Binding a helical surface on an ISNCY family transposase

The site on this ISNCY family transposase from Bacteroidota posed a problem of mixed chemistry. Its helices presented aliphatic and aromatic side chains alongside lysines and a loop bearing asparagine and tyrosine, so a partner had to displace water from nonpolar surface while accommodating charged and polar groups. All structures and binding effects described here were computed, and none was measured.

Target sequence: MAKVVFKNQTGNCPELFPVNIFDKIPENHPVRLVDTVVNSLDISDIIKEYKGGGTSAYHPRMMIKVLFYSYLSNVYSCRKIAKALHENIHFMFISGNSTPDFRTINDFRGKILKDSIKTLFAEVVKMLVEMG

Starting minibinder, 81 residues: HLSEEEKEAIEALMRVLRPMIADSARKFQRYSAELDIVRAKMGDSPDLKKLAKELEELLMKSLIAFAISFALYIYYHFRLQ

Folding the sequences together gives this model.
Amino acid sequence: MAKVVFKNQTGNCPELFPVNIFDKIPENHPVRLVDTVVNSLDISDIIKEYKGGGTSAYHPRMMIKVLFYSYLSNVYSCRKIAKALHENIHFMFISGNSTPDFRTINDFRGKILKDSIKTLFAEVVKMLVEMG
Amino acid sequence: HLSEEEKEAIEALMRVLRPMIADSARKFQRYSAELDIVRAKMGDSPDLKKLAKELEELLMKSLIAFAISFALYIYYHFRLQ
């Protein structure tokens, strides 16, 4: 099995040139909470399910962030989510400027629902118990 | 440093969040159990495939409601300390 390659997600980092528009997102905006929560999740079991070879896949942590924020925002259609990744600063922030298309989002959501949803729930419980 | 009014507002919010956490967790566990049953019986049945898709969507919604409501509760718990 060839090694899985994840796409780079460094779009949130400062560049050599001055302005990072993500700095204008208020500190109390819900998108920042989603970013923090998902960054704290242990998703190692989900990552293990990825097969190597072929073209690179988007990182599952970024994809989970996108799904969490889209559902929090009452955006459920994969076509609308994909559009928001191009047009909405909060979606651009949470995705690190990655723009998976609607088929990629739909396939990832389906995989999570089939293979990983119970694991995600357990990891959310563990994270919250450790925080509390 | 929180004022007494801010503390009372946070405590009121946490009282709303607590049942939301419990309700979303119960829903997740229920839908998960129902989905297991449907998938074991499903085969090629179009009706059961449709029900499985509905349960999957409810699972995703309940997971996210649970994660976010509980994270907010924890955040505000630490604000009161």
């Amino acid at each position: 099995m060839a090694k899985v390659v994840f796409k780079n997600q460094t779009g949130n980092c400062p560049e050599l040139f001055p302005v990072n528009i993500f700095d204008k997102i208020p500190e109390n905006h819900p998108v920042r909470l989603v970013d923090t929560v998902v960054n704290s999740l242990d998703i190692s079991d989900i990552i293990k399910e990825y097969k190597g070879g072929g073209t690179s896949a988007y990182h599952p942590r970024m994809m989970i962030k996108v799904l969490f924020y889209s559902y929090l925002s009452n955006v459920y259609s994969c076509r609308k989510i994909a559009k928001a990744l191009h047009e909405n600063i909060h979606f651009m922030f949470i995705s690190g400027n990655s723009t998976p298309d609607f088929r990629t989002i739909n396939d990832f959501r389906g995989k999570i629902l089939k293979d990983s949803i119970k694991t995600l729930f357990a990891e959310v419980v563990k994270m919250l118990v450790e925080m509390g | 440093h929180l004022s007494e009014e801010e503390k009372e507002a946070i405590e009121a919010l946490m009282r709303v969040l607590r049942p939301m956490i419990a309700d979303s967790a119960r829903k997740f566990q229920r839908y998960s159990a129902e989905l297991d049953i449907v998938r074991a019986k499903m085969g090629d049945s179009p009706d059961l495939k449709k029900l499985a898709k509905e349960l999957e969507e409810l699972l995703m919604k309940s997971l996210i409601a649970f994660a976010i409501s509980f994270a907010l509760y924890i955040y505000y718990h630490f604000r009161l300390q």

Each variant was built on the best design so far and compared with it.

Once the binder acquired D36E, the complex was predicted to be far less stable. Aspartate on binder helix 1 had formed a salt bridge with target K118. Glutamate kept the charge and added a methylene, suggesting that reach mattered, but the variant could not be placed reliably on the target.

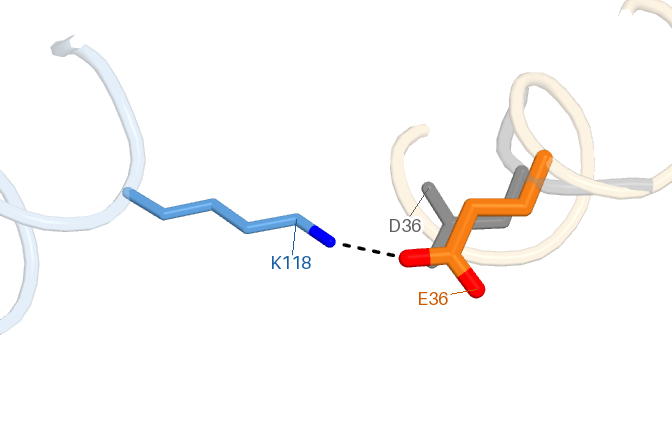
D36E beside target K118, with the old side chain gray, the new one orange and the target blue. These views use one predicted model apiece and draw its polar contacts as dashes; only those that persist from model to model count as bonds in the text.

The predicted affinity class for F28M was severely compromised. The phenylalanine, also on helix 1, had rested against target I117 and F121. No dependable complex emerged with methionine, whose flexible chain may have been a poor substitute for a flat ring.

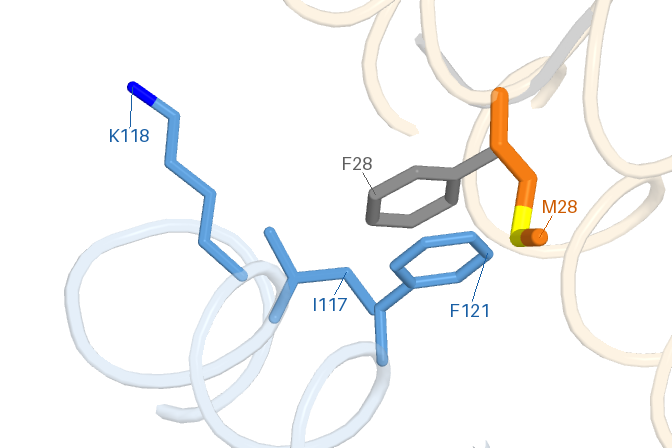
F28M overlaid on the earlier pose, with target I117, K118 and F121.

Carrying F28I, the design was expected to bind far more weakly. Its position on the target was again uncertain. Isoleucine was hydrophobic too, so greasiness alone apparently did not satisfy target I117 and F121.

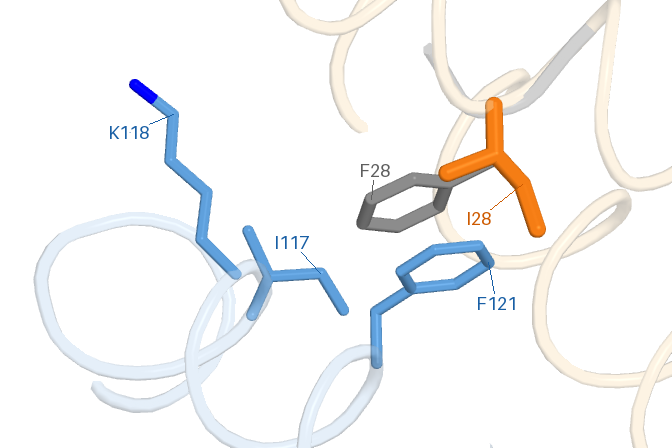
F28I overlaid on the earlier pose, with target I117, K118 and F121.

L63A amounted to a large downgrade in predicted binding. From helix 2, leucine had reached target I117, L120 and F121. Alanine probably left that nonpolar cluster unfilled, though no trustworthy structure confirmed it.

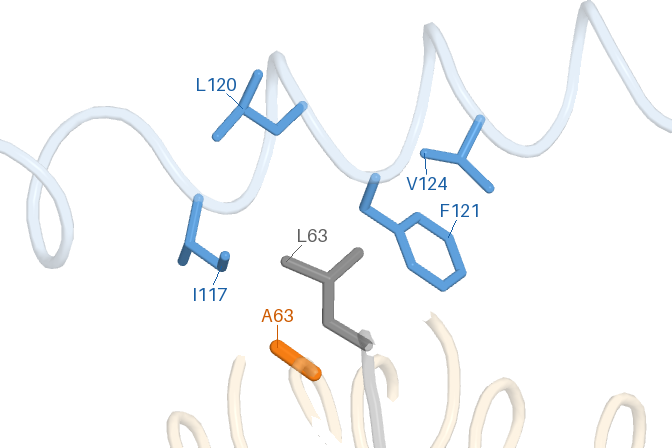
L63A with target I117, L120, F121 and V124.

The binder with E56D was predicted to underperform the starting design. Glutamate on helix 2 had lain against target L113. The shorter aspartate might have drawn its charge closer to that nonpolar contact, but its binding arrangement remained unresolved.

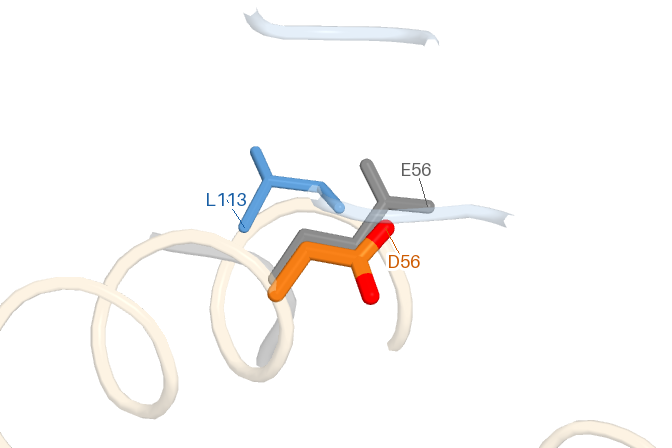
E56D beside target L113.

Predicted affinity for the E57I variant went up. Glutamate on helix 2 had only grazed target Y71, whereas isoleucine settled against Y76 in the target loop. Binder K61 gained a hydrogen bond to target N74, and binder A25 and Q29 met target F121, although binder R39 lost its hydrogen bond to the backbone of target L113. Removing a charge beside the tyrosines plausibly made them easier to cover. E57I was carried forward.

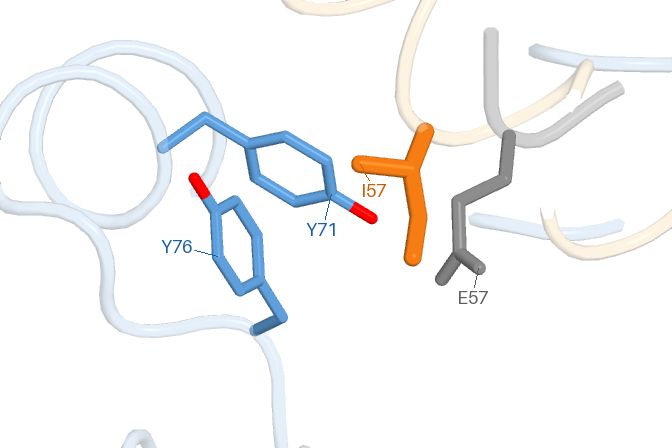
E57I with target Y71 and Y76.

When this new design acquired D36E, the modelled complex became less stable. This time glutamate retained the salt bridge to target K118, so the contacts did not explain the loss. In both backgrounds, the shorter acid was preferred.

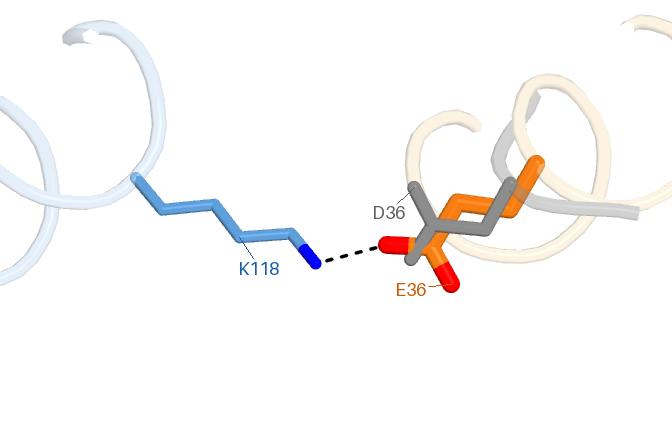
D36E in the E57I background, beside target K118.

For L13I+A71Y, the predicted affinity class was greatly improved. Position 13 on helix 1 made no lasting target contact with either side chain. On helix 2, alanine had scarcely reached target V37, while the new tyrosine spread across target L33, T36, V37, S40, M127 and M131. That coverage made tyrosine the likelier contributor, but neither substitution was tested alone. Both were kept, so binder and target now each had a Y71.

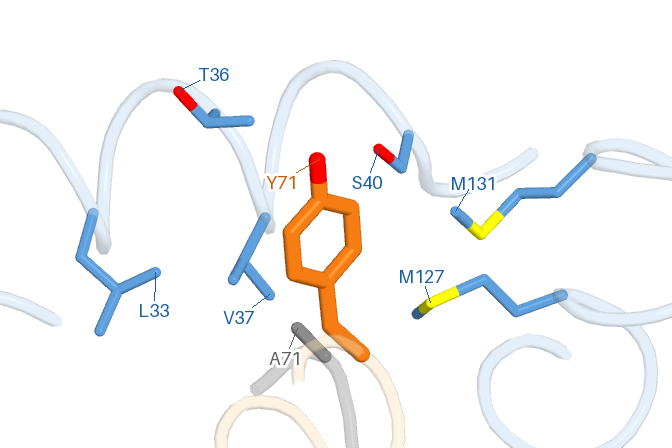
A71Y with target L33, T36, V37, S40, M127 and M131.

Carrying F70V, the design was computed to be a stronger binder. Phenylalanine on helix 2 had contacted target V124 and V125, and valine instead met V124 and L128. Binder Y73 and H77 gained contact with target M131, while binder Y71 let go of target L33 and M127. The smaller side chain may have allowed the helices to settle together more comfortably. F70V joined the best design so far.

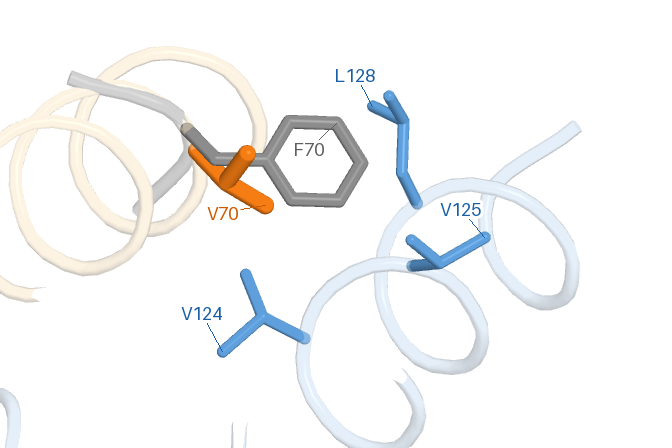
F70V with target V124, V125 and L128.

L63R represented a severe downgrade in modelled binding. Leucine had been nestled among target F68, I117, L120 and F121, and arginine gave no credible complex. Burying a charge there was presumably costly. Together with the alanine result, this suggested a need for both bulk and nonpolar character.

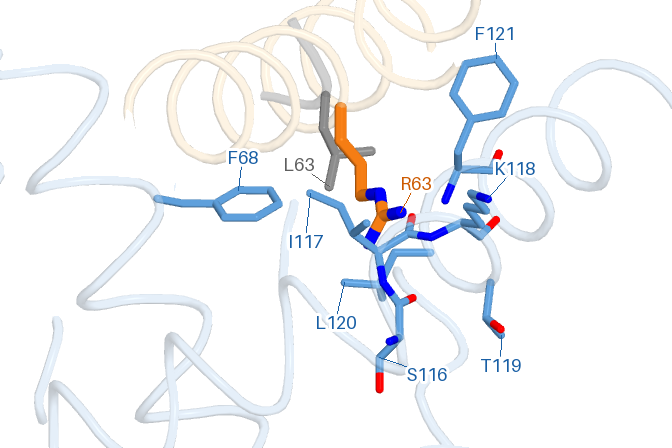
L63R overlaid on the earlier pose, with target residues including F68, I117, L120 and F121.

The binder with I64V roughly matched the best design so far in predicted affinity. Isoleucine on helix 2 had touched target F68 and Y71, while valine touched F68 and L72. Binder K61 picked up packing against target Y71, perhaps compensating for the missing carbon. Isoleucine was retained.

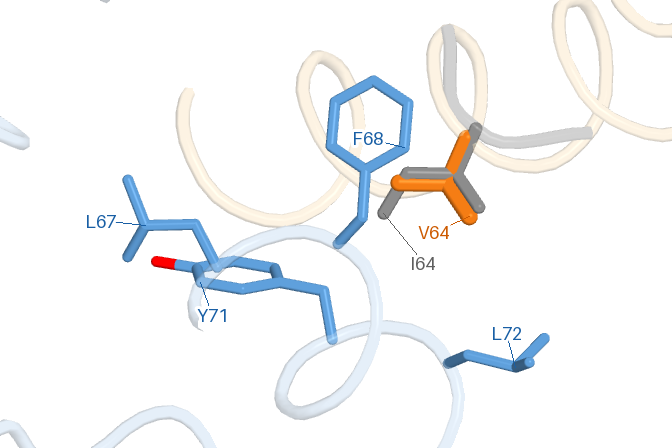
I64V with target L67, F68, Y71 and L72.

Predicted affinity for the I57S variant stayed about the same. Isoleucine had by now covered target Y71 and Y76, whereas serine merely brushed the former, and binder K61 lost its hydrogen bonds to target N74 and the target Y71 backbone. The earlier gain from E57I may therefore have owed more to removing glutamate than to adding packing, although the background had since changed. Serine was not adopted.

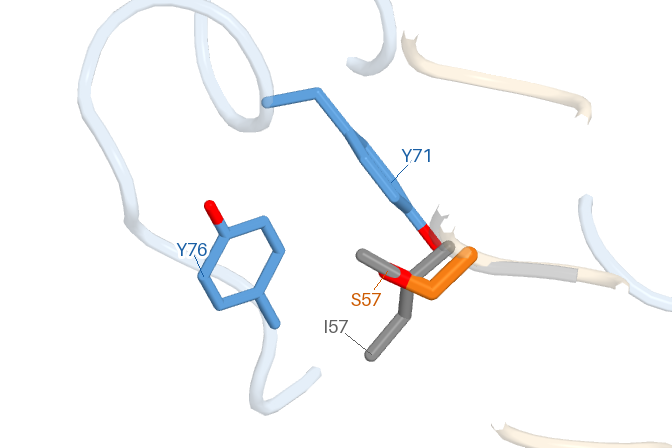
I57S with target Y71 and Y76.

With F28P+L63E in the binder, the complex was expected to be far less stable. Both original side chains had leaned on target I117 and F121, and no reliable arrangement survived their replacement. Proline could have distorted helix 1 while glutamate brought charge into a nonpolar cluster, but their effects could not be separated.

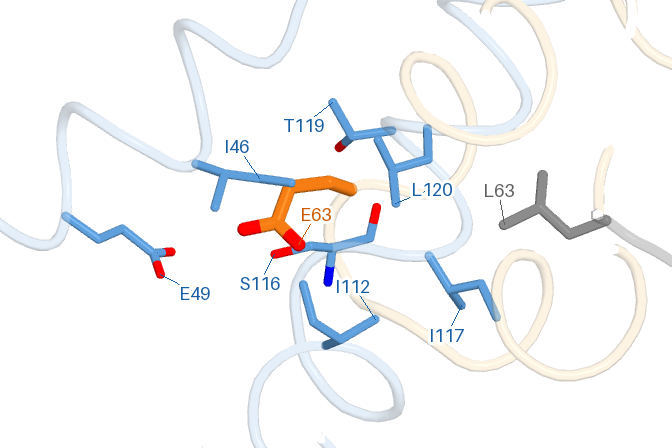
L63E overlaid on the earlier pose, with target residues including I112, S116, I117 and L120.

The computed affinity class for I74A was essentially unaltered. Isoleucine on helix 2 had contacted target M127 and M131. Alanine kept only M131, while binder I21 gained contact with target L128. Bulk seemed much less important here than at binder position 63, and the substitution was not kept.

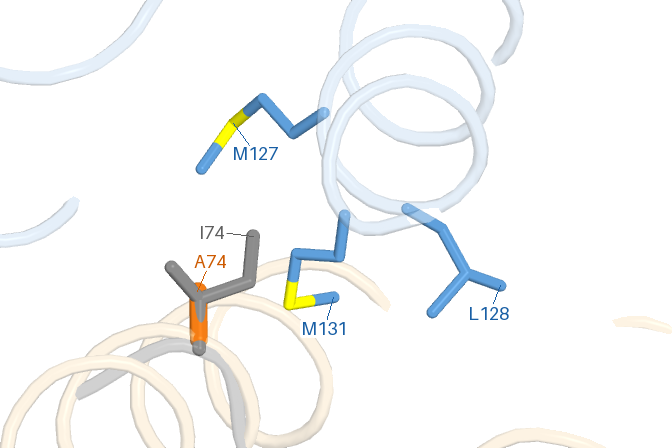
I74A with target M127, L128 and M131.

Carrying F28Y, the design was predicted to bind about as well as before. Tyrosine preserved the ring contacts with target I117 and F121 and added a hydrogen bond to the I117 backbone. That bond may only have repaid the cost of taking the hydroxyl out of water. Phenylalanine stayed.

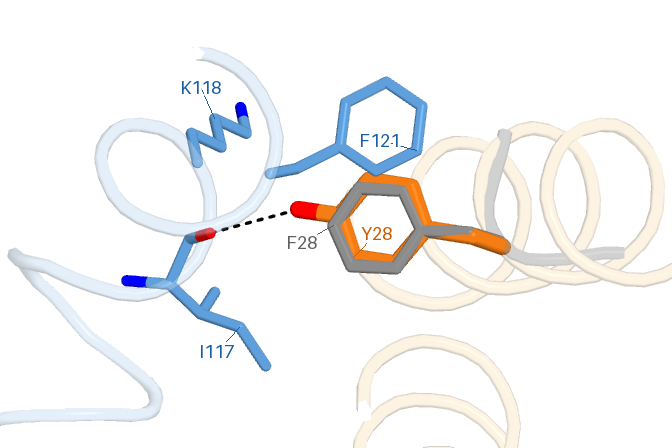
F28Y with target I117, K118 and F121.

F28W counted as a roughly neutral substitution for predicted binding. The larger indole still lay against target I117 and F121 and also reached K118. It was not carried forward, but the tolerance of three aromatic residues, set against the earlier methionine and isoleucine results, pointed to the ring as the useful feature.

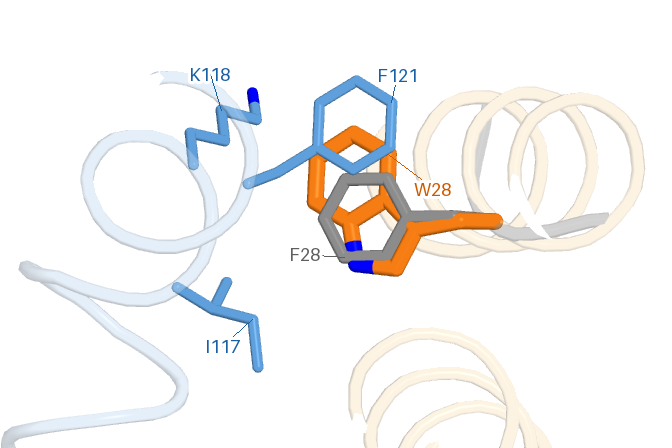
F28W with target I117, K118 and F121.

The binder with E56K+F66R fell far short of the best design so far in computed affinity. On helix 2, glutamate had contacted target L113, and phenylalanine had covered target F121, V124 and V125. The variant had no convincing placement. Arginine facing that nonpolar patch was a plausible cause, though the charge reversal at binder position 56 could also have contributed.

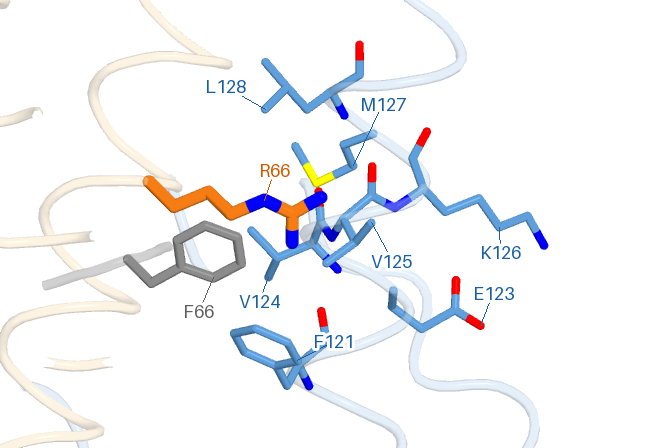
F66R overlaid on the earlier pose, with target residues including F121, V124 and V125.

Predicted affinity for the K53E variant remained about level. Neither side chain at this helix 2 position engaged the target steadily, which probably explained the tolerance. Elsewhere, binder R39 approached the like charge of target K114 and binder E56 lost contact with target L113, with no evident net effect. Lysine was retained.

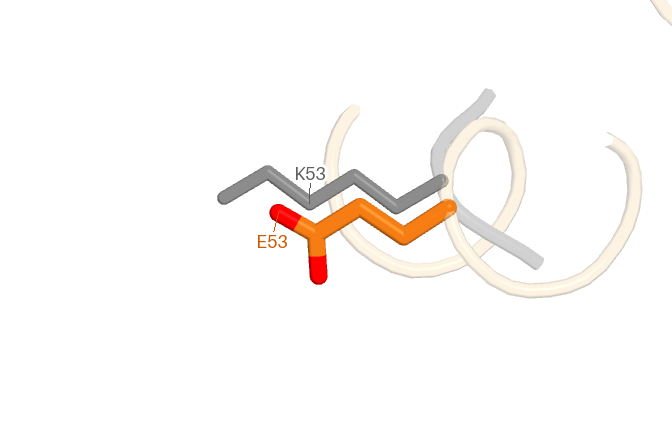
K53E, with no target residue near enough to be drawn.

The best design overall carried L13I+E57I+F70V+A71Y. It ranked far above the start in predicted binding, and its interface was modelled with confidence.

Final sequence: HLSEEEKEAIEAIMRVLRPMIADSARKFQRYSAELDIVRAKMGDSPDLKKLAKELEILLMKSLIAFAISVYLYIYYHFRLQ

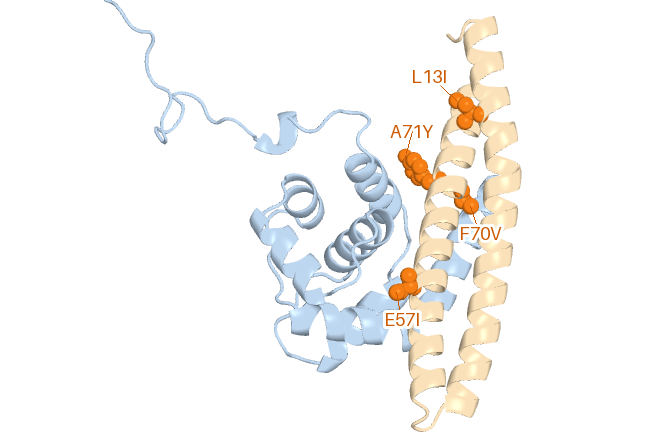
The final complex, with the target pale blue, the binder pale orange and side chains that differ from the start as orange spheres.

The predictions favored a binder that covered the nonpolar surface around target I117, L120 and F121 with an aromatic ring at position 28 and leucine at 63. Binder F66 extended that cover to target V124 and V125, although it was never changed alone. Further along the binder, compact valine suited position 70 better than phenylalanine, and tyrosine at 71, introduced together with isoleucine at 13, reached target T36, V37 and S40. Among the polar residues, the models preferred aspartate at binder position 36, opposite target K118, and glutamate over aspartate at 56. Position 57 did well with an uncharged side chain, while 53, 64 and 74 tolerated the substitutions tried.

The changes to avoid, by these predictions, were removing the ring at binder position 28, shrinking or charging 63, lengthening the acid at 36, and introducing positive charges at 56 and 66 together.